Client: The target is a SLOG family protein from Oscillospiraceae.

Target sequence: MLGIIEEKSKKGGIIIMGKLTCAITGYRPSRFRFKYNENNKDCKRIKRRMEEQLSLLYQKGVHHFIVGGALGVDMWAGEILLAMKEKSEFSEIKLTMALPFEGYDVDWDRVSRERKNQIQKQAEVLVIGKEPGTPSYTKRNHFMVDHADIVLAVYDNERKIRSGTTLTVNYAEHKKRTIILIHPDNGKVHRLE

Starting minibinder: MRRSRSDDDDDELDAALMPIFDKIDSAMSGLWRLLYDNGIKSPALQDLYNRLDRIYQELAVRP

Predicted starting complex, target first:
């Protein structure tokens, strides 16, 4: 931590850029054409675009990131951020996992659960809801948006298809958050206007 | 301000379905591990995986 930045912020000369928060959301694997094949070139492209956007956000002062702990985009974002944190230029990344309720992953296959557990070892873990079911998922998604300045979503803005990502992005729009979209099929990035 | 009442009803159903979608994704993840990571050759499991995926996609489409 550079004391110069903190001292200048108290003197009114420097904006505290490292206090901004980004929430990441996006589709579960079943929604992607490649499903659970993460060796597919399209999946690798999406992960590269996610890393690029997360790196740009970090350089603009976003050092706190919140993921939801679900299969798919949430898991990928957590892994990408922790890998970035191993580099000295990104060492101030703070990762929070906002989970809907205790035991939400009991039915997951062992590999998927271990993957989530590895992220949890290096993240702040917050369990937002108390009970299984829809209210806890909603509370968790609202928490993520309420505590974020920016939402990065791997999402195609397809309104005819049901998804929790749609609900989260709609809530973020209502809360007037900055929203950056990465298209799930081609990786194109744009800010939602 | 959200004004559409039909949109509010769709949002409630979408939210109610999220735990169900999570369970379907968990099941498909497990089947994927058996079929492709562990290399189990089973036309029946492959068919079951494909049918589960189709059910997921159909459930996701709004009327």
């Amino acid at each position: 931590m550079l004391g110069i930045i903190e001292e200048k912020s108290k003197k009114g000369g420097i904006i505290i850029m490292g206090k901004l928060t980004c929430a990441i959301t996006g589709y579960r694997p079943s929604r992607f054409r490649f499903k659970y094949n993460e060796n597919n070139k399209d999946c690798k492209r999406i992960k590269r675009r996610m890393e690029e956007q997360l790196s740009l956000l970090y350089q603009k002062g976003v050092h706190h990131f919140i993921v939801g702990g679900a299969l798919g985009v949430d898991m990928w974002a957590g892994e990408i951020l922790l890998a970035m944190k191993e580099k000295s230029e990104f060492s101030e990344i703070k990762l929070t996992m906002a989970l809907p309720f205790e035991g939400y992953d009991v039915d997951w296959d062992r590999v998927s659960r271990e993957r989530k557990n590895q992220i949890q070892k290096q993240a702040e873990v917050l369990v937002i809801g108390k009970e299984p079911g829809t209210p806890s998922y909603t509370k968790r998604n609202h928490f993520m948006v309420d505590h974020a300045d920016i939402v990065l979503a791997v999402y195609d803005n397809e309104r005819k298809i049901r998804s929790g990502t749609t609900l989260t992005v709609n809530y973020a729009e209502h809360k007037k958050r900055t929203i950056i979209l990465i298209h799930p099929d081609n990786g194109k990035v744009h800010r939602l206007e | 301000m959200r004004r559409s009442r039909s949109d509010d009803d769709d949002d409630e159903l979408d939210a109610a379905l999220m735990p169900i979608f999570d369970k379907i994704d968990s099941a498909m993840s497990g089947l994927w591990r058996l079929l492709y990571d562990n290399g189990i050759k089973s036309p029946a499991l492959q068919d079951l995986y494909n049918r589960l995926d189709r059910i997921y996609q159909e459930l996701a489409v709004r009327p």

Consultant: Every structure and outcome here comes from computation, not from measurement.

Client: What does S26N do to the binder?

Consultant: Predicted affinity holds steady. Ser26, in the binder's first helix, hydrogen-bonds to the backbone of target Asp107. Asn26 instead bonds to and rests against target Trp108, apparently an even trade. The starting design remains the running best.

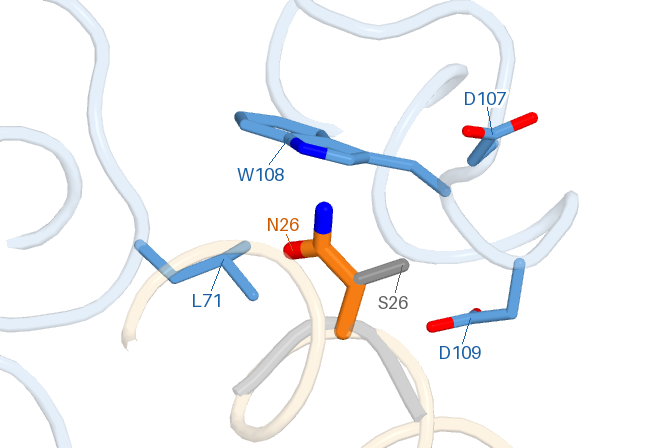
S26N is shown with the old side chain gray, the new one orange, and target Leu71, Asp107, Trp108 and Asp109 blue. The close-ups each come from a single predicted structure, whose polar contacts are dashed; the text follows the consensus of the predictions, so the two can differ.

Client: And D22W, a turn earlier?

Consultant: It is predicted to be harmless, but no improvement. Binder Asp22 forms a salt bridge with target Arg28 and a hydrogen bond with target Tyr137. Tryptophan loses those bonds but lies against both residues, which may compensate.

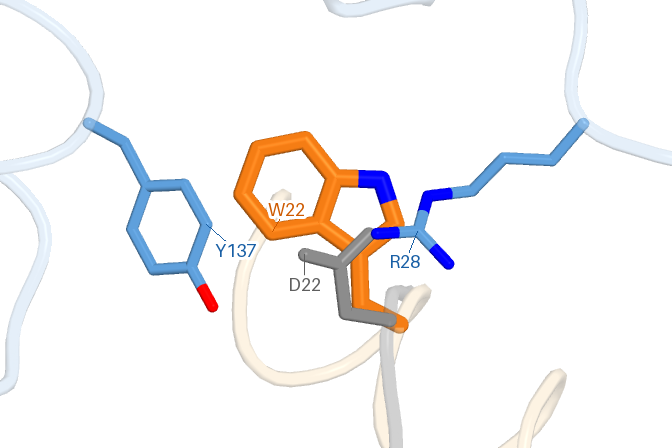
D22W is shown with target Arg28 and Tyr137.

Client: What about F21W?

Consultant: The calculation has no preference. Binder Phe21 touches target Arg162, whereas the larger tryptophan meets target Arg28. Either arginine offers a plausible surface for an aromatic ring.

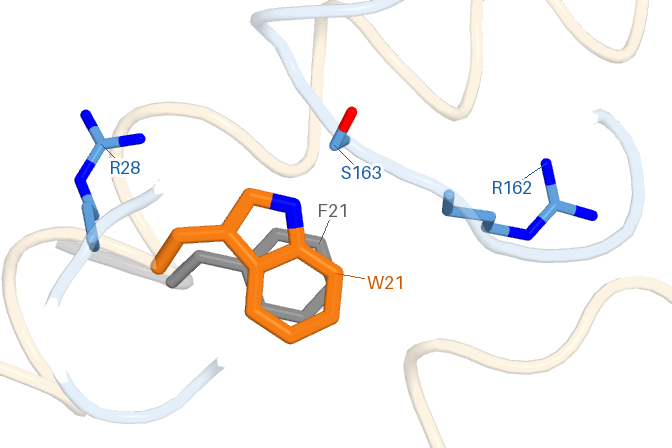
F21W is shown with target Arg28, Arg162 and Ser163.

Client: How does F21D + M28Q fare?

Consultant: Predicted affinity is about the same. Binder Asp21 leaves target Arg162 and only grazes target Arg28. Binder Met28 lies against target Ser30 and Tyr36, and Gln28 keeps just the tyrosine. Neither original hydrophobic side chain seems essential.

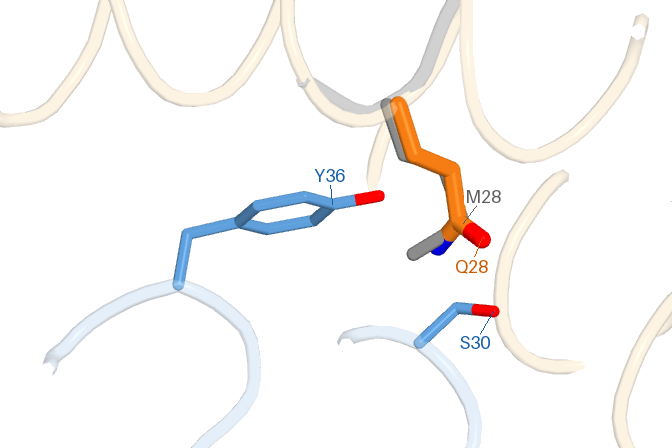
M28Q is shown with target Ser30 and Tyr36.

Client: What happens with K23V?

Consultant: This swap is predicted to be neutral. Binder Lys23 pairs with target Asp107, while valine makes no lasting contact, so that salt bridge probably contributes little.

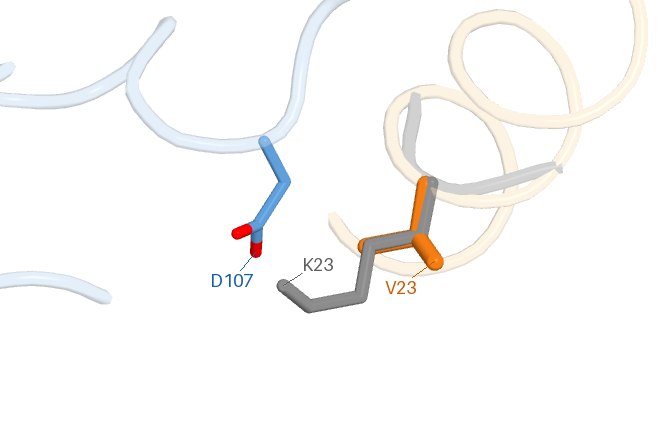
K23V is shown with target Asp107.

Client: And A60S, in the second helix?

Consultant: Predicted affinity hardly moves. Binder residue 60 hydrogen-bonds to target Arg162 backbone to backbone, which serine does as readily as alanine.

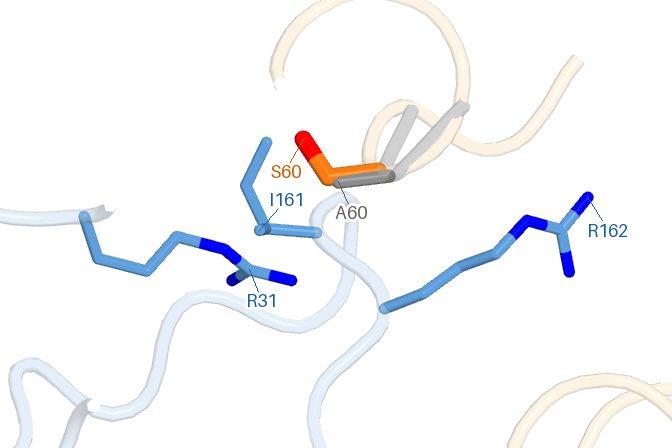
A60S is shown with target Arg31, Ile161 and Arg162.

Client: What comes of M28E + R33A?

Consultant: The mutant is predicted to bind about as tightly as the running best. Binder Glu28 replaces methionine's packing with a hydrogen bond to target Ser30, and Ala33 gives up arginine's contact with target Val111. The effects may be small or may cancel.

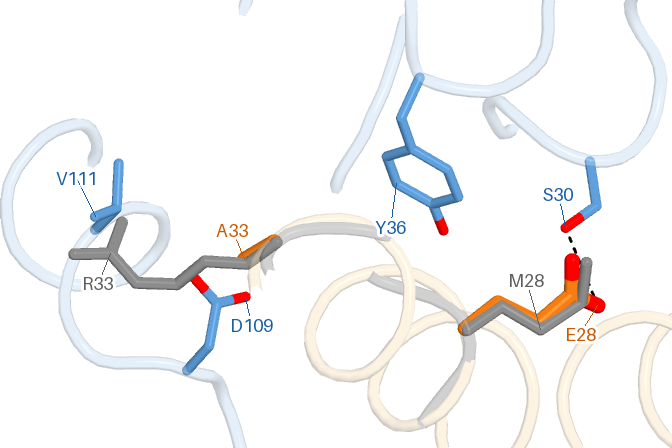
M28E + R33A is shown with target Ser30, Tyr36, Asp109 and Val111.

Client: Does Q57L change anything?

Consultant: Predicted affinity stays level. Leucine cannot make binder Gln57's hydrogen bond to the backbone of target Ser30 and finds no stable partner. Binder Asp25 now nestles against that serine, perhaps offsetting the loss.

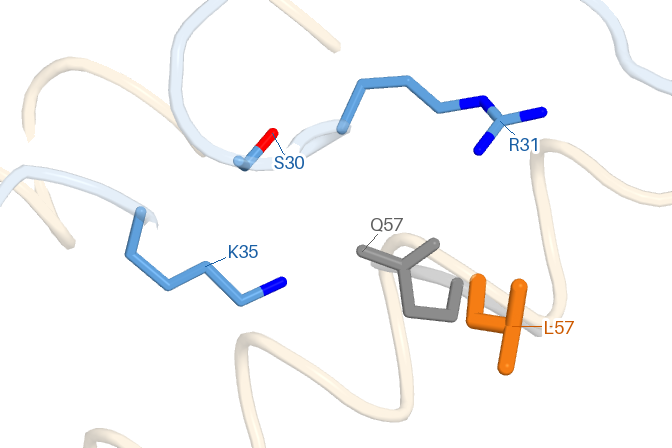
Q57L is shown with target Ser30, Arg31 and Lys35.

Client: How about M28V + L59R?

Consultant: It is strongly disfavored by the calculation, which cannot place the binder reliably, so there are no new contacts to interpret. Beforehand, binder Met28 touches target Ser30 and Tyr36, and binder Leu59 just brushes target Arg162. Valine suits helices poorly, and another arginine could repel Arg162, but either explanation is a guess. The starting design stays.

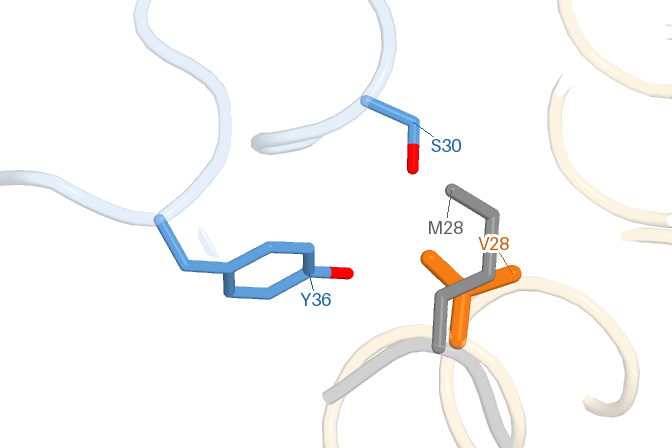
M28V is shown with target Ser30 and Tyr36.

Client: What does L13I + R62K do?

Consultant: Predicted affinity rises, and this becomes the running best. Binder Ile13 touches target Arg162 as leucine does. In the binder's tail, Lys62 keeps arginine's contacts with target Lys160 and Arg162, and adds packing and a hydrogen bond to target Arg159, the latter through that residue's backbone. Binder Asp10 also gains a salt bridge to Arg162. A better-seated tail could explain the gain, but neither swap is tested alone.

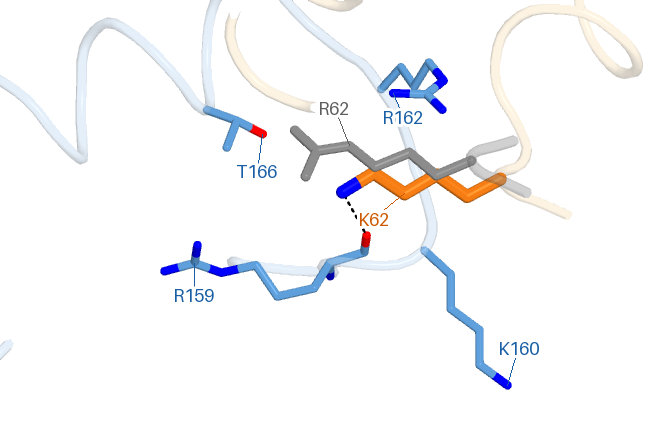
R62K is shown with target Arg159, Lys160, Arg162 and Thr166.

Client: On that design, what about M18F + Y56V?

Consultant: It is predicted to bind more weakly, so both swaps are dropped. Binder Met18 lies against target Tyr137 and Gly164; phenylalanine keeps the glycine but turns to target Arg162, Ser163 and Leu167. Binder Tyr56 covers target Ser30 and Arg31, whereas valine scarcely reaches the serine. Lost coverage, an awkward ring at 18, or both could be responsible.

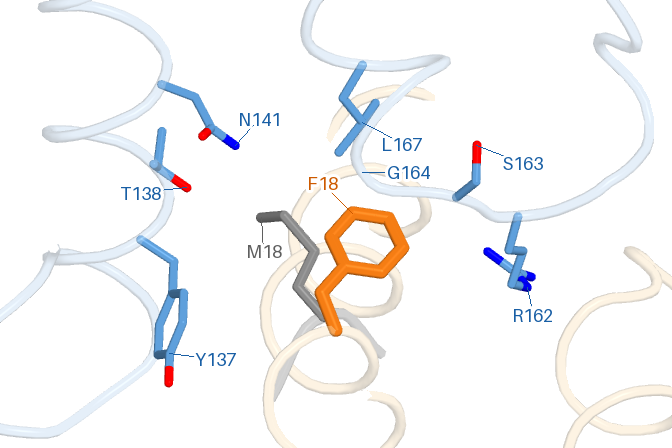
M18F is shown with target Tyr137, Thr138, Asn141, Arg162, Ser163, Gly164 and Leu167.

Client: And P19H + Y56W?

Consultant: The calculation rates it level with the running best. Binder His19 keeps proline's contact with target Tyr137, hydrogen-bonds to it and reaches target Phe101. Binder Trp56 still covers target Ser30 and Arg31, adding a hydrogen bond to the serine. The extra contacts bring no evident gain, so neither swap is kept.

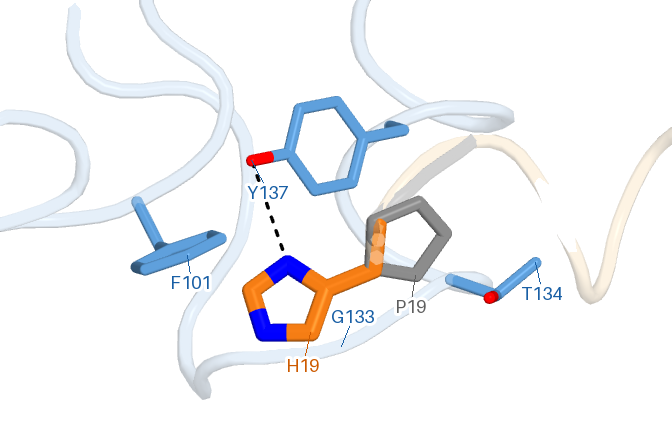
P19H is shown with target Phe101, Gly133, Thr134 and Tyr137.

Client: What is the effect of D14A?

Consultant: It is predicted to be harmless and is not carried forward. Binder Ala14 still touches target Arg162 and Leu167 but loses aspartate's salt bridge to the arginine. Binder Asp10 pairs with that same arginine, which may cushion the loss.

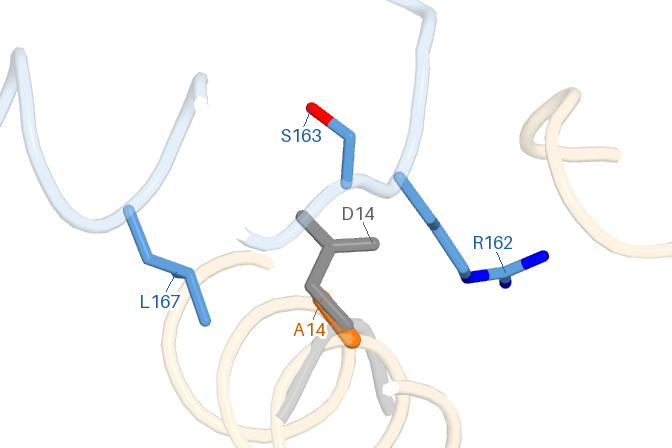
D14A is shown with target Arg162, Ser163 and Leu167.

Client: How does S26F fare?

Consultant: Predicted affinity decreases, and the serine stays. Binder Phe26 spreads over target Asp107, Trp108 and Asp109 but forfeits the hydrogen bond to Asp107's backbone. Further along, binder Asp10 loses its salt bridge to target Arg162. Since asparagine is tolerated at 26, this acid-flanked spot seems to prefer a small polar group to a greasy ring.

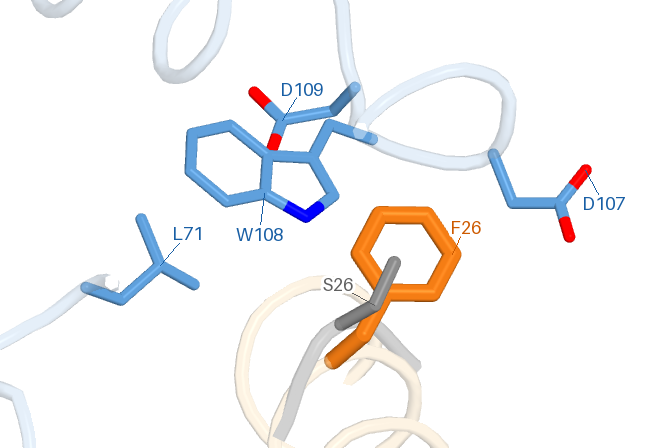
S26F is shown with target Leu71, Asp107, Trp108 and Asp109.

Client: What about M18D?

Consultant: It is predicted to bind more tightly and becomes the running best. Binder Asp18 gives up methionine's contact with target Tyr137, stays against target Gly164 and forms a salt bridge with target Arg28. Placing a second acid by that arginine, alongside binder Asp22, probably outweighs the lost packing.

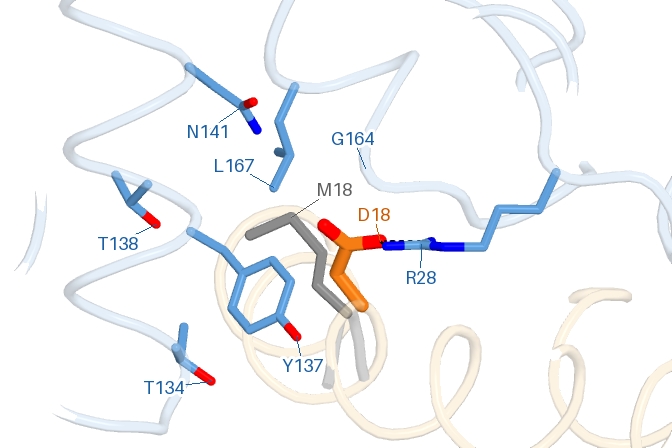
M18D is shown with target Arg28, Thr134, Tyr137, Thr138, Asn141, Gly164 and Leu167.

Client: And D10Q + A60W on top of that?

Consultant: Predicted affinity falls sharply, so the pair is discarded. Binder Gln10 reduces the salt bridge with target Arg162 to a hydrogen bond. Binder Trp60 keeps its backbone bond to Arg162 and presses against target Ser30, Arg31 and Ile161, while binder Tyr56 loses Arg31 and binder Val61 loses Ile161. The bulky ring may be displacing its neighbors, though the swaps are not separated.

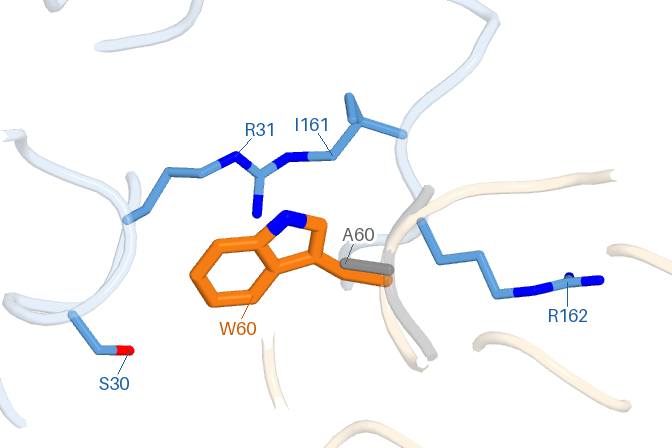
A60W is shown with target Ser30, Arg31, Ile161 and Arg162.

Client: What does D10N + L45M give?

Consultant: Predicted affinity is essentially unchanged, and the running best stands. Binder Asn10 also trades the salt bridge for a hydrogen bond to target Arg162, and binder residue 45 has no sustained target contact before or after. Losing the charge at 10 thus looks tolerable, which casts suspicion on Trp60 in the previous mutant without proving it responsible.

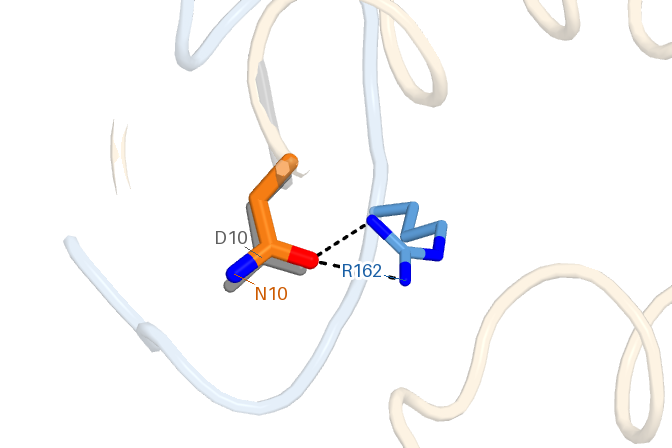
D10N is shown with target Arg162.

Client: Which design is best overall?

Consultant: The one carrying L13I + M18D + R62K. It is predicted to bind far more tightly than the start, with a confidently modelled interface.

Final sequence: MRRSRSDDDDDEIDAALDPIFDKIDSAMSGLWRLLYDNGIKSPALQDLYNRLDRIYQELAVKP

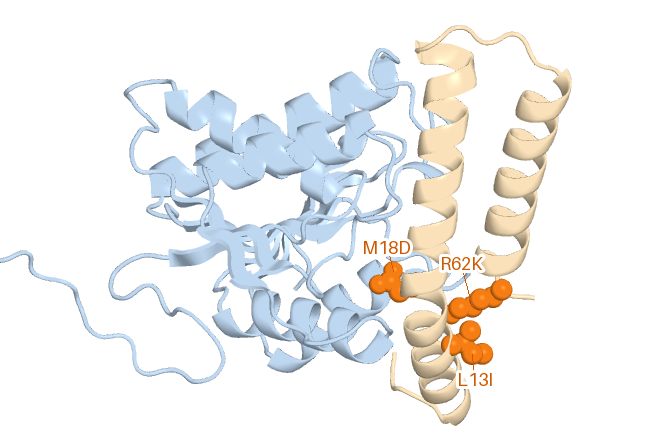
The final complex has the target pale blue, the binder pale orange, and side chains that differ from the start as orange spheres.

Client: So what does this target want from a binder?

Consultant: The predictions favor an acidic first helix facing the target's arginines. Binder Asp18, the only gain traced to a single swap, joins Asp22 at target Arg28, while binder Asp10 and Asp14 pair with target Arg162. Among these acids, those at 10, 14 and 22 each appear replaceable.

Further along, the predictions favor a small hydrogen-bonding side chain at binder position 26. Binder Asp25, Ser29 and Trp32 gather around target Tyr36, and binder Asp53 pairs with target Lys35, although none of these is varied. An aromatic at binder position 56 seems to suit target Ser30 and Arg31, and a small residue at 60 suits the backbone pairing with target Arg162. Binder Lys62, favored together with Ile13, lies along target Arg159 and Lys160.

The calculation disfavors phenylalanine at binder position 26 and the pair M18F + Y56V, and strongly disfavors M28V + L59R and D10Q + A60W. Extra bulk brings no predicted gain in these mutants, even where it adds contacts, whereas a well-placed charge does.